Mutating a nanobody against the chloroplast ATP synthase epsilon chain

The target is the chloroplast ATP synthase epsilon chain: MTFNLCVLTPNRIVWDSEVKEIILSTNSGQIGVLQNHAPIATALDIGILRIRLKDRWLTMALMGGFARIGNNEITILVTDAESASDINPQEAQQTLQIAEANLNKAEGKRETIEANLSLRRAKTRVEAIVETIKRIS

The starting binder is a nanobody (VHH): EVQLVESGGGVVQPGGSLRLSCAASGSILSIAIMAWYRQAPGKQRELVALIMGGEPIYSADSVKGRFTISRVNAKDTVYLQMNSLRPEDTALYYCYMIRYREGDKAEYWGQGTLVTVSS

Computed backbone of the complex, before any changes:
Amino acid sequence: MTFNLCVLTPNRIVWDSEVKEIILSTNSGQIGVLQNHAPIATALDIGILRIRLKDRWLTMALMGGFARIGNNEITILVTDAESASDINPQEAQQTLQIAEANLNKAEGKRETIEANLSLRRAKTRVEAIVETIKRIS
Amino acid sequence: EVQLVESGGGVVQPGGSLRLSCAASGSILSIAIMAWYRQAPGKQRELVALIMGGEPIYSADSVKGRFTISRVNAKDTVYLQMNSLRPEDTALYYCYMIRYREGDKAEYWGQGTLVTVSS
């Protein structure tokens, strides 16, 4: 059986359809969600969303936000989201290298915090690609 | 059309080394993800190592420090250097590639090359 998943950013709907299962990364760990899951509202850190359709999994990189689960529906509202299949590997690698360099050059508390955030985002995009490939069988 | 051809498999004693090669026929100007998978008898296929744009990005925990993936961009060839081989590394090793072109993604598999590690 399925439930509705909606993934939104401020400027678009990224996903809006029925799914069989999701695995959601929260600040306190991963939550697996099947149909009729008990209600939850939780903050989301930068991390991976995994979506199970019939026989396959899809992976998205989420850049932090909020999830509400209940009434056989899941709404995920994030600052940005990318499906792993839409991430250009070359660009993701270049962005990661730039983020690493910027962290090495960062001076002061504010710049270091911003550089670490950018690095976490860049790593998550690469991780989404790797997780997708790990599931190929 | 892209074809992947693996070579370099064989029989080797524990502690030995092998170098697997995967040659891609055709032009691969779009950046591809290239990888080695393996499948041991009675087990599911697993990702062994992955390289993106010349940068090794992933190695399975079971092979870290022993296996090294690398790529020669000029010839679109990927290698898997396997050192300190163990009997549990015995498997059919597959080359895998994803090619990206203007919104399209195409996946390619090689036929596999057998690696047997036994005394």

The site spans two largely helical stretches of the target, Ser85 to Gln97 and Val126 to Ser137. The first is mostly polar, while the second is rich in valine and isoleucine. Numbering is sequential along each chain rather than by an antibody scheme, and all mutations are in the binder. Every structure and binding outcome here is a computed prediction, with no experiment behind it.

In the starting binder, CDR2 Tyr58 rests against target Val130 and Lys134, and CDR3 Ile98 against target Ile133. Say we engineer Y58G+I98Y: gain, loss, or no real change? A predicted loss, so the starting design remains the running best. The variant cannot be placed reliably on the target, which leaves its contacts and the cause uncertain.

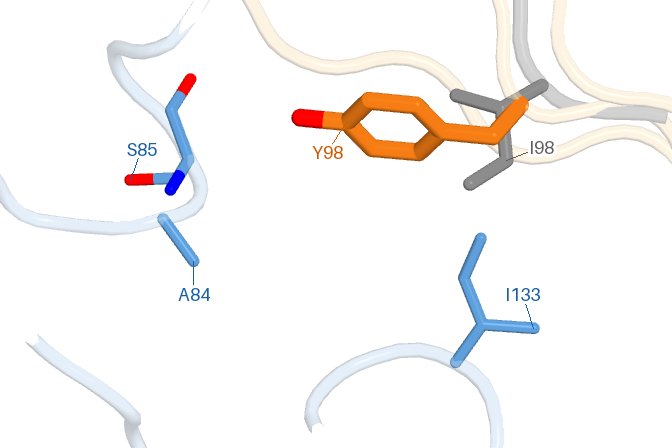
I98Y is shown near target Ala84, Ser85 and Ile133, with the old side chain gray, the new one orange and target residues blue. In every panel, a dashed line is a polar contact in that particular model; a bond that most other predictions lack is treated as absent in the text.

The binder's CDR3 tyrosines, Tyr96 and Tyr100, meet target Ile136 and Pro89 respectively. Should Y96W+Y100K be a priority to make? Not particularly; predicted binding is about the same, and the pair is dropped. Trp96 reaches target Ile133 as well as Ile136, but Lys100 finds no lasting partner and binder Ile31 loses its packing against target Gln90. These changes may offset each other.

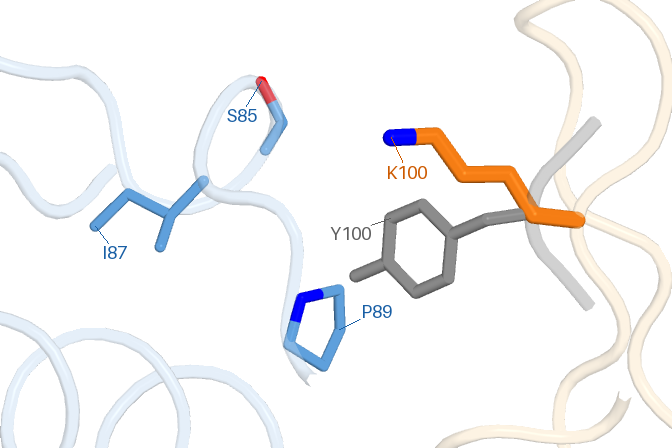
Y100K is shown with target Ser85, Ile87 and Pro89.

Binder Ile31 in CDR1 lies against target Gln90, while Gly53 in CDR2 has no consistent contact. Would you expect I31E+G53N to loosen the hold? No, the modelled hold tightens, and this becomes the running best. Glu31 only grazes target Gln90, and Asn53 brushes Gln90 and Gln93. An amide plausibly suits these glutamines, though neither mutation is tested alone.

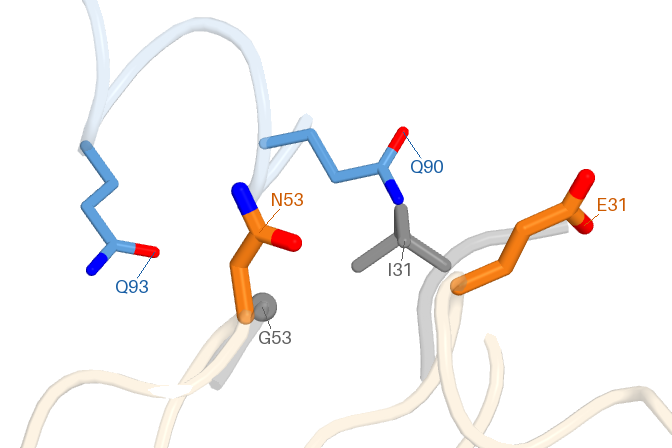
I31E+G53N is shown with target Gln90 and Gln93.

Would Y96V+Y100N, replacing the rings that meet target Ile136 and Pro89, outcompete the running best? Plausibly not; they are predicted to be evenly matched, and the tyrosines stay. Val96 makes no stable contact, Asn100 skims target Ser85, and binder Ile98 now reaches target Ile136, perhaps compensating for the missing Tyr96.

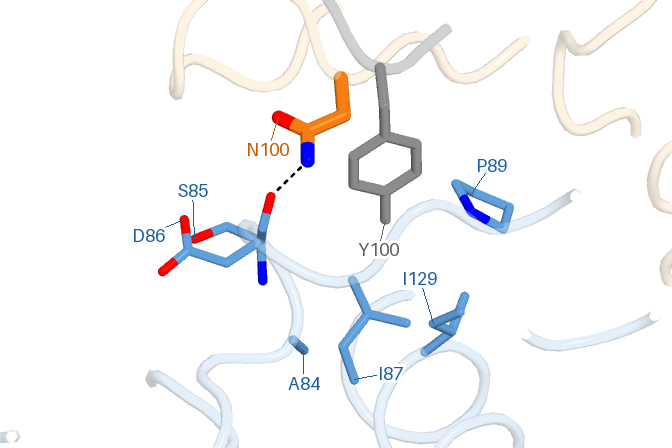
Y100N is shown with target Ala84 to Ile87, Pro89 and Ile129.

Binder Glu31 grazes target Gln90, and CDR2 Met52 covers target Pro89 and Gln93, with a backbone hydrogen bond to the latter. If E31I+M52I is made, does binding suffer? No, predicted binding improves, and both mutations carry forward. The restored Ile31 still only grazes Gln90, and Ile52 keeps the packing without the hydrogen bond. Binder Ala32 gains target Pro89 and Gln90, and binder Leu50 gains target Val130, suggesting that the loops seat more closely.

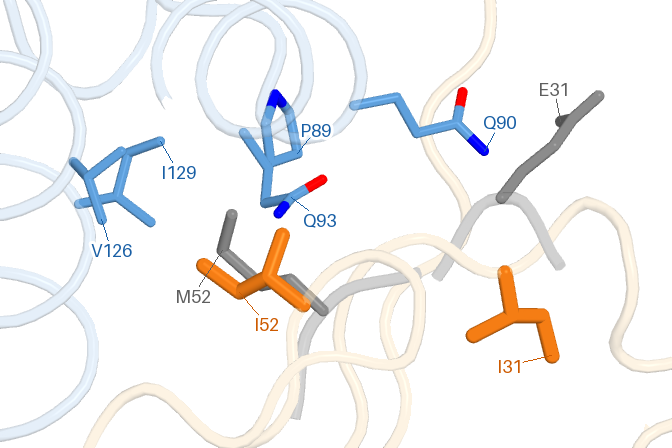
E31I+M52I is shown with target Pro89, Gln90, Gln93, Val126 and Ile129.

Say we engineer I31R+Y100M, where Ile31 lightly meets target Gln90 and Tyr100 leans on target Pro89. Does binding rise, fall or stay level? It is predicted to fall sharply, and the pair is discarded. Arg31 hydrogen-bonds through its backbone to Gln90, but Met100 makes only glancing contacts across both target stretches. Binder Ala32 loses target Pro89 and Gln90, and binder Asn53 loses its packing against target Gln93, so a shifted pose may be responsible.

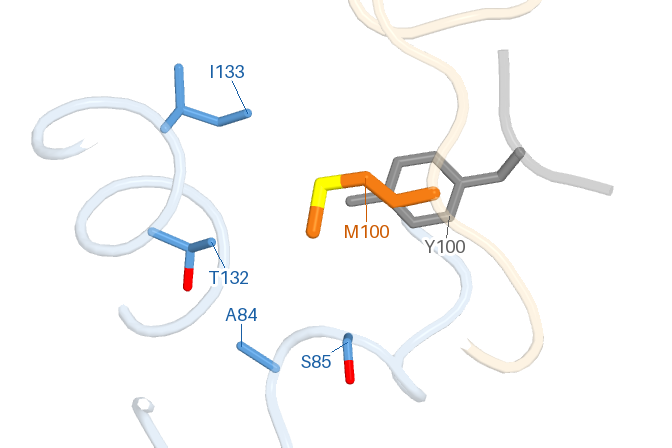
Y100M is shown with target Ala84, Ser85, Thr132 and Ile133, with the old binder laid onto the new pose.

Binder Ile98 now makes only light contact with target Ile133. Does I98L deserve priority? Yes, computed binding rises, giving a new running best. Leu98 itself just brushes target Pro89, but binder Tyr100 gains target Ile87 and Asn88, and the backbone of binder Ile31 hydrogen-bonds to target Gln90. The benefit seems indirect, perhaps because leucine's shape lets the neighbouring loops settle.

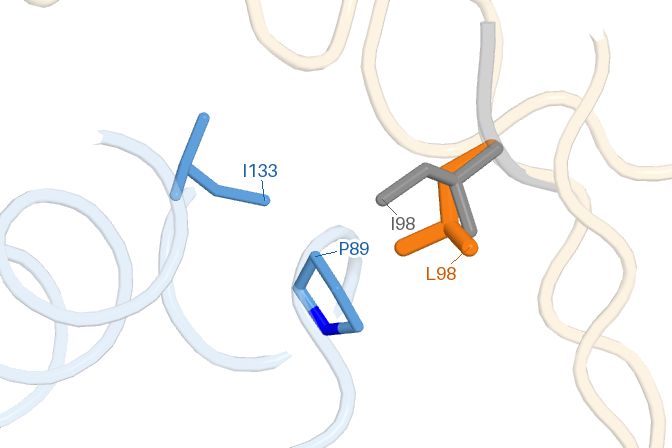
I98L is shown with target Pro89 and Ile133.

Binder Tyr96 sits against target Ile136. Would you expect Y96S to loosen the hold? Yes, the predicted hold loosens greatly, so Tyr96 stays. Ser96 has no lasting contact, and binder Ala32, Leu50 and Tyr100 lose target Pro89, Val130 and Ile87 respectively. Losing Ile136 may not be the whole reason, since Val96 also loses it in a tolerated pair. A small polar residue may give the surrounding binder surface less support.

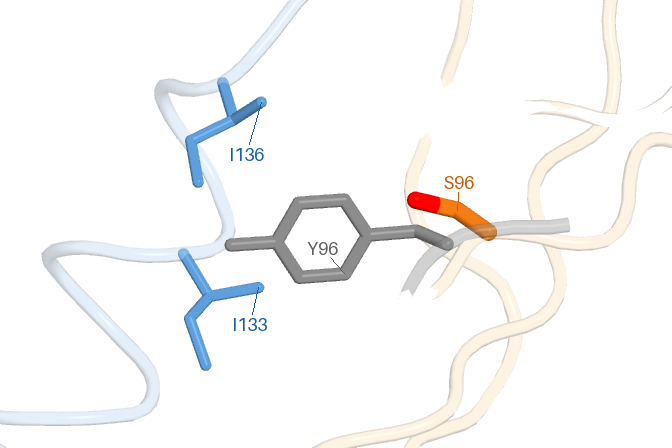
Y96S is shown with target Ile133 and Ile136.

In the binder's CDR2, Glu55 contacts target Gln93, and Tyr58 contacts target Val130 and Lys134. Would E55D+Y58W outcompete the running best? No, it is predicted to lose by a wide margin and is set aside. Asp55 hydrogen-bonds to target Gln93 and Gln97, Trp58 keeps the tyrosine's partners, and binder Tyr37 gains target Ile136. However, binder Asn53 loses its hydrogen bond to Gln93, and binder Ala32 leaves target Pro89 and Gln90. The new contacts may displace more useful ones.

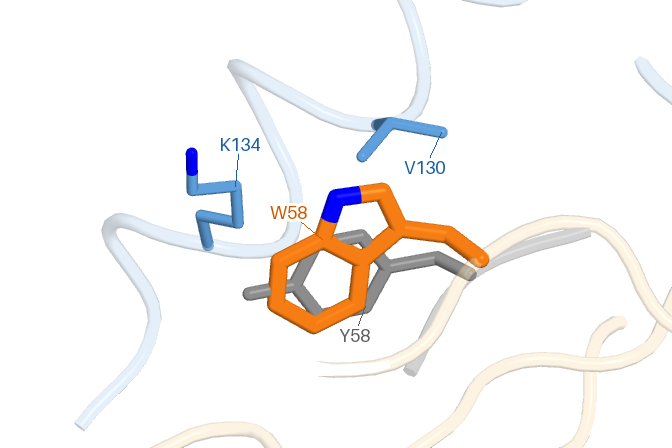
Y58W is shown with target Val130 and Lys134.

Binder Ile57 in CDR2 lies just within reach of target Gln93, Val126 and Val130. If I57F is made, does binding suffer? Yes, modelled binding weakens, and Ile57 is retained. Phe57 presses against target Gln93, Leu96 and Val126, and binder Tyr96 gains target Ile133. Yet binder Asn53 loses its hydrogen bond to the target Gln90 backbone, and binder Glu55 loses Gln93. The ring may crowd this polar patch.

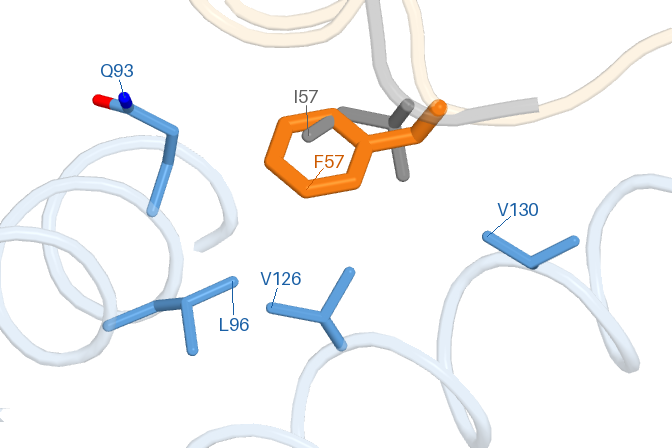
I57F is shown with target Gln93, Leu96, Val126 and Val130.

Binder Ile33 in CDR1 bridges target Pro89 and Ile133, and Lys105 in CDR3 hydrogen-bonds to the target Ser85 backbone. Say we introduce I33L+K105N: gain, loss, or little change? A predicted gain, and both join the running best. Leu33 and Asn105 keep the same interactions as their predecessors, so the contacts do not explain the improvement or show which mutation supplies it.

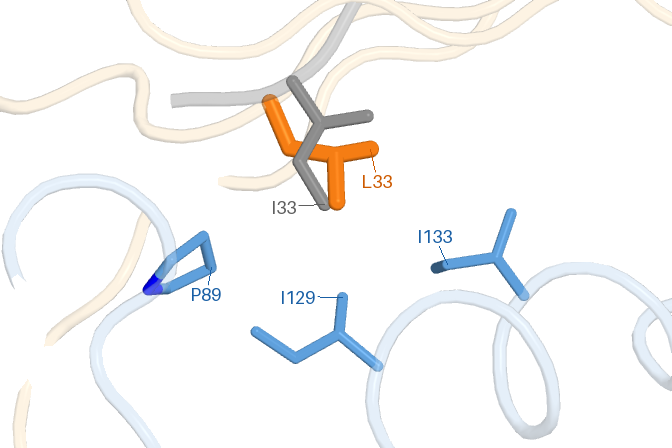
I33L is shown with target Pro89, Ile129 and Ile133.

Should I57L be prioritized, given that binder Ile57 still skims target Gln93, Val126 and Val130? There is no particular reason; predicted binding is essentially unchanged, and it is not kept. Leu57 skims the same residues, and binder Arg45 gains a hydrogen bond to the target Ser137 backbone. Leucine, being the same size as isoleucine, probably avoids the crowding suspected with phenylalanine.

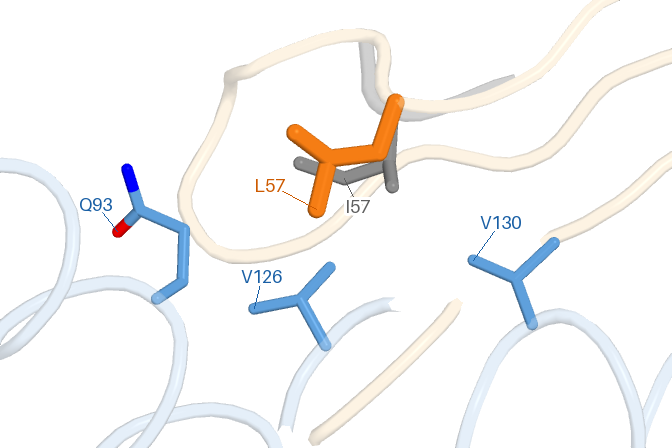
I57L is shown with target Gln93, Val126 and Val130.

Binder Ile52 rests on target Pro89 and Gln93, and binder Asn53 now hydrogen-bonds to target Gln90 and Gln93. Would you expect I52M+N53G, restoring the starting residues, to loosen the hold? Yes, the computed hold loosens, so the running best stands. Met52 meets target Pro89 and Ile129, while Gly53 has no side chain to engage the glutamines. Binder Ile31 and Tyr100 also lose hydrogen bonds, and binder Ala32 loses Pro89. The weakened polar network is a likely cause, though either reversal could contribute.

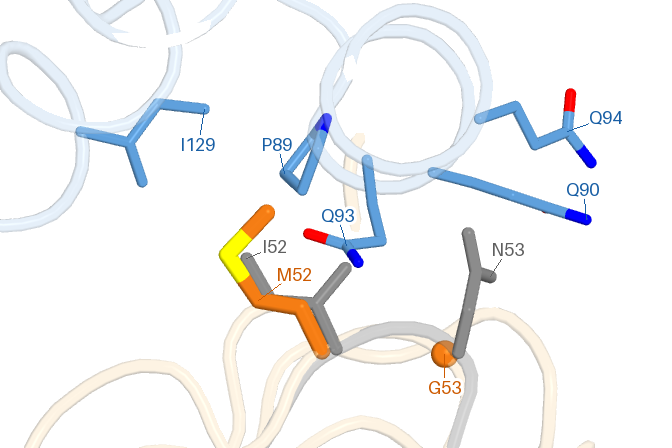
I52M+N53G is shown with target Pro89, Gln90, Gln93, Gln94 and Ile129.

Binder Tyr96 covers target Ile133 and Ile136, while binder Tyr100 lies along target Ile87 to Pro89 and hydrogen-bonds to the Asp86 backbone. Would Y96I+Y100L outcompete the running best? No, it is predicted to fall far behind and is dropped. Ile96 has no dependable contact, Leu100 moves to target Ile129, and binder Leu98 takes up Ile133 and Ile136. Binder Ala32, Leu50 and Asn105 all lose contacts, suggesting a broad rearrangement, since the earlier Y96V+Y100N removes both rings without a clear cost.

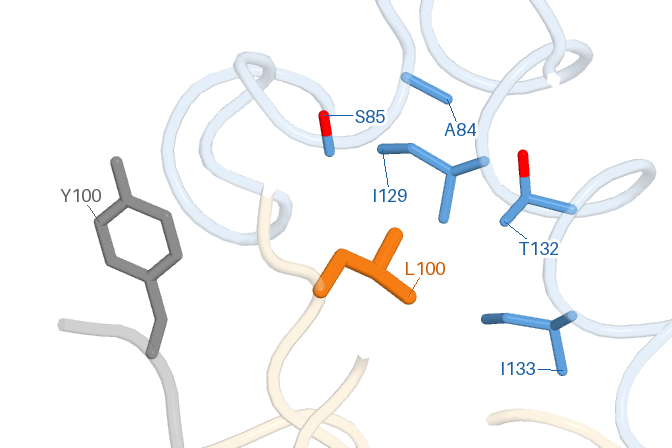
Y100L is shown with target Ala84, Ser85, Ile129, Thr132 and Ile133, with the old binder laid onto the new pose.

Binder Tyr100 lines target Asp86 to Pro89, and CDR3 Glu107 grazes target Ile136. If Y100W+E107D is made, does binding suffer? No, it is predicted to hold steady, though the pair is not adopted. Trp100 covers the same stretch and hydrogen-bonds to the backbone of target Ser85 and Ile87, while Asp107 has no regular partner. Another aromatic that can donate a hydrogen bond apparently fills tyrosine's role.

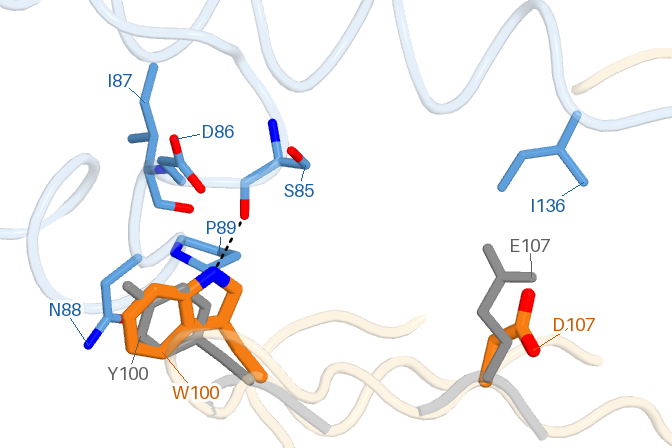
Y100W+E107D is shown with target Ser85 to Pro89 and Ile136.

Say we engineer E107M alone, changing the binder glutamate at the edge of target Ile136. Gain, loss, or no real change? No real change is predicted, and Glu107 remains. Met107 makes no lasting contact, suggesting that this position is peripheral. Binder Arg45 again hydrogen-bonds to the target Ser137 backbone without evident benefit.

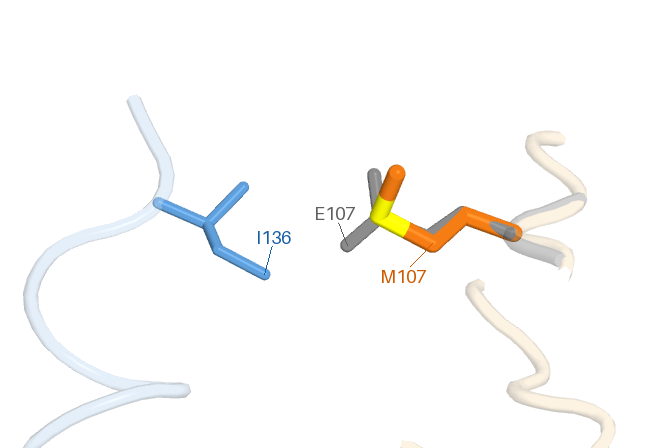
E107M is shown with target Ile136.

The overall best design carries I33L+M52I+G53N+I98L+K105N, has a confidently modelled interface, and is predicted to bind far better than the start: EVQLVESGGGVVQPGGSLRLSCAASGSILSIALMAWYRQAPGKQRELVALIINGEPIYSADSVKGRFTISRVNAKDTVYLQMNSLRPEDTALYYCYMLRYREGDNAEYWGQGTLVTVSS

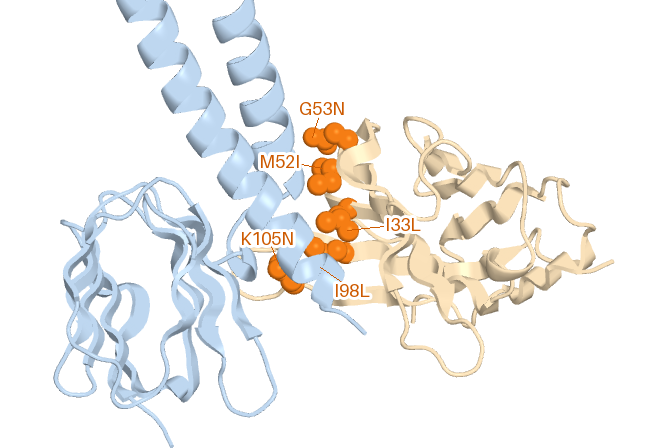
The final complex is shown with the target pale blue, the binder pale orange, and side chains that differ from the start as orange spheres.

The predictions favor a binder that covers this target's hydrophobic residues while hydrogen-bonding to its glutamines. Around target Pro89, they favor compact nonpolar side chains, namely binder Ala32, Leu33 and Ile52, with Leu98 nearby. A small amide, binder Asn53, suits target Gln90 and Gln93. Of the retained mutations, only I98L is isolated by a trial of its own.

Target Val130, Ile133, Lys134 and Ile136 are covered by aromatic and aliphatic side chains: binder Leu50, Tyr58 and Tyr96, together with framework Tyr37, Leu47 and Trp109. Along target Ser85 to Pro89, the models favor tyrosine or tryptophan at binder position 100, with Asn105 also bonding to the target backbone. Binder position 107 appears tolerant, and position 57 accepts isoleucine or leucine.

The predictions argue against serine at binder position 96, phenylalanine at 57, and the pairs I31R+Y100M, E55D+Y58W, I52M+N53G and Y96I+Y100L, as well as Y58G+I98Y, whose pose is uncertain. A new local contact is best judged by what happens around it, since every large predicted loss here comes with binder Ala32 leaving target Pro89.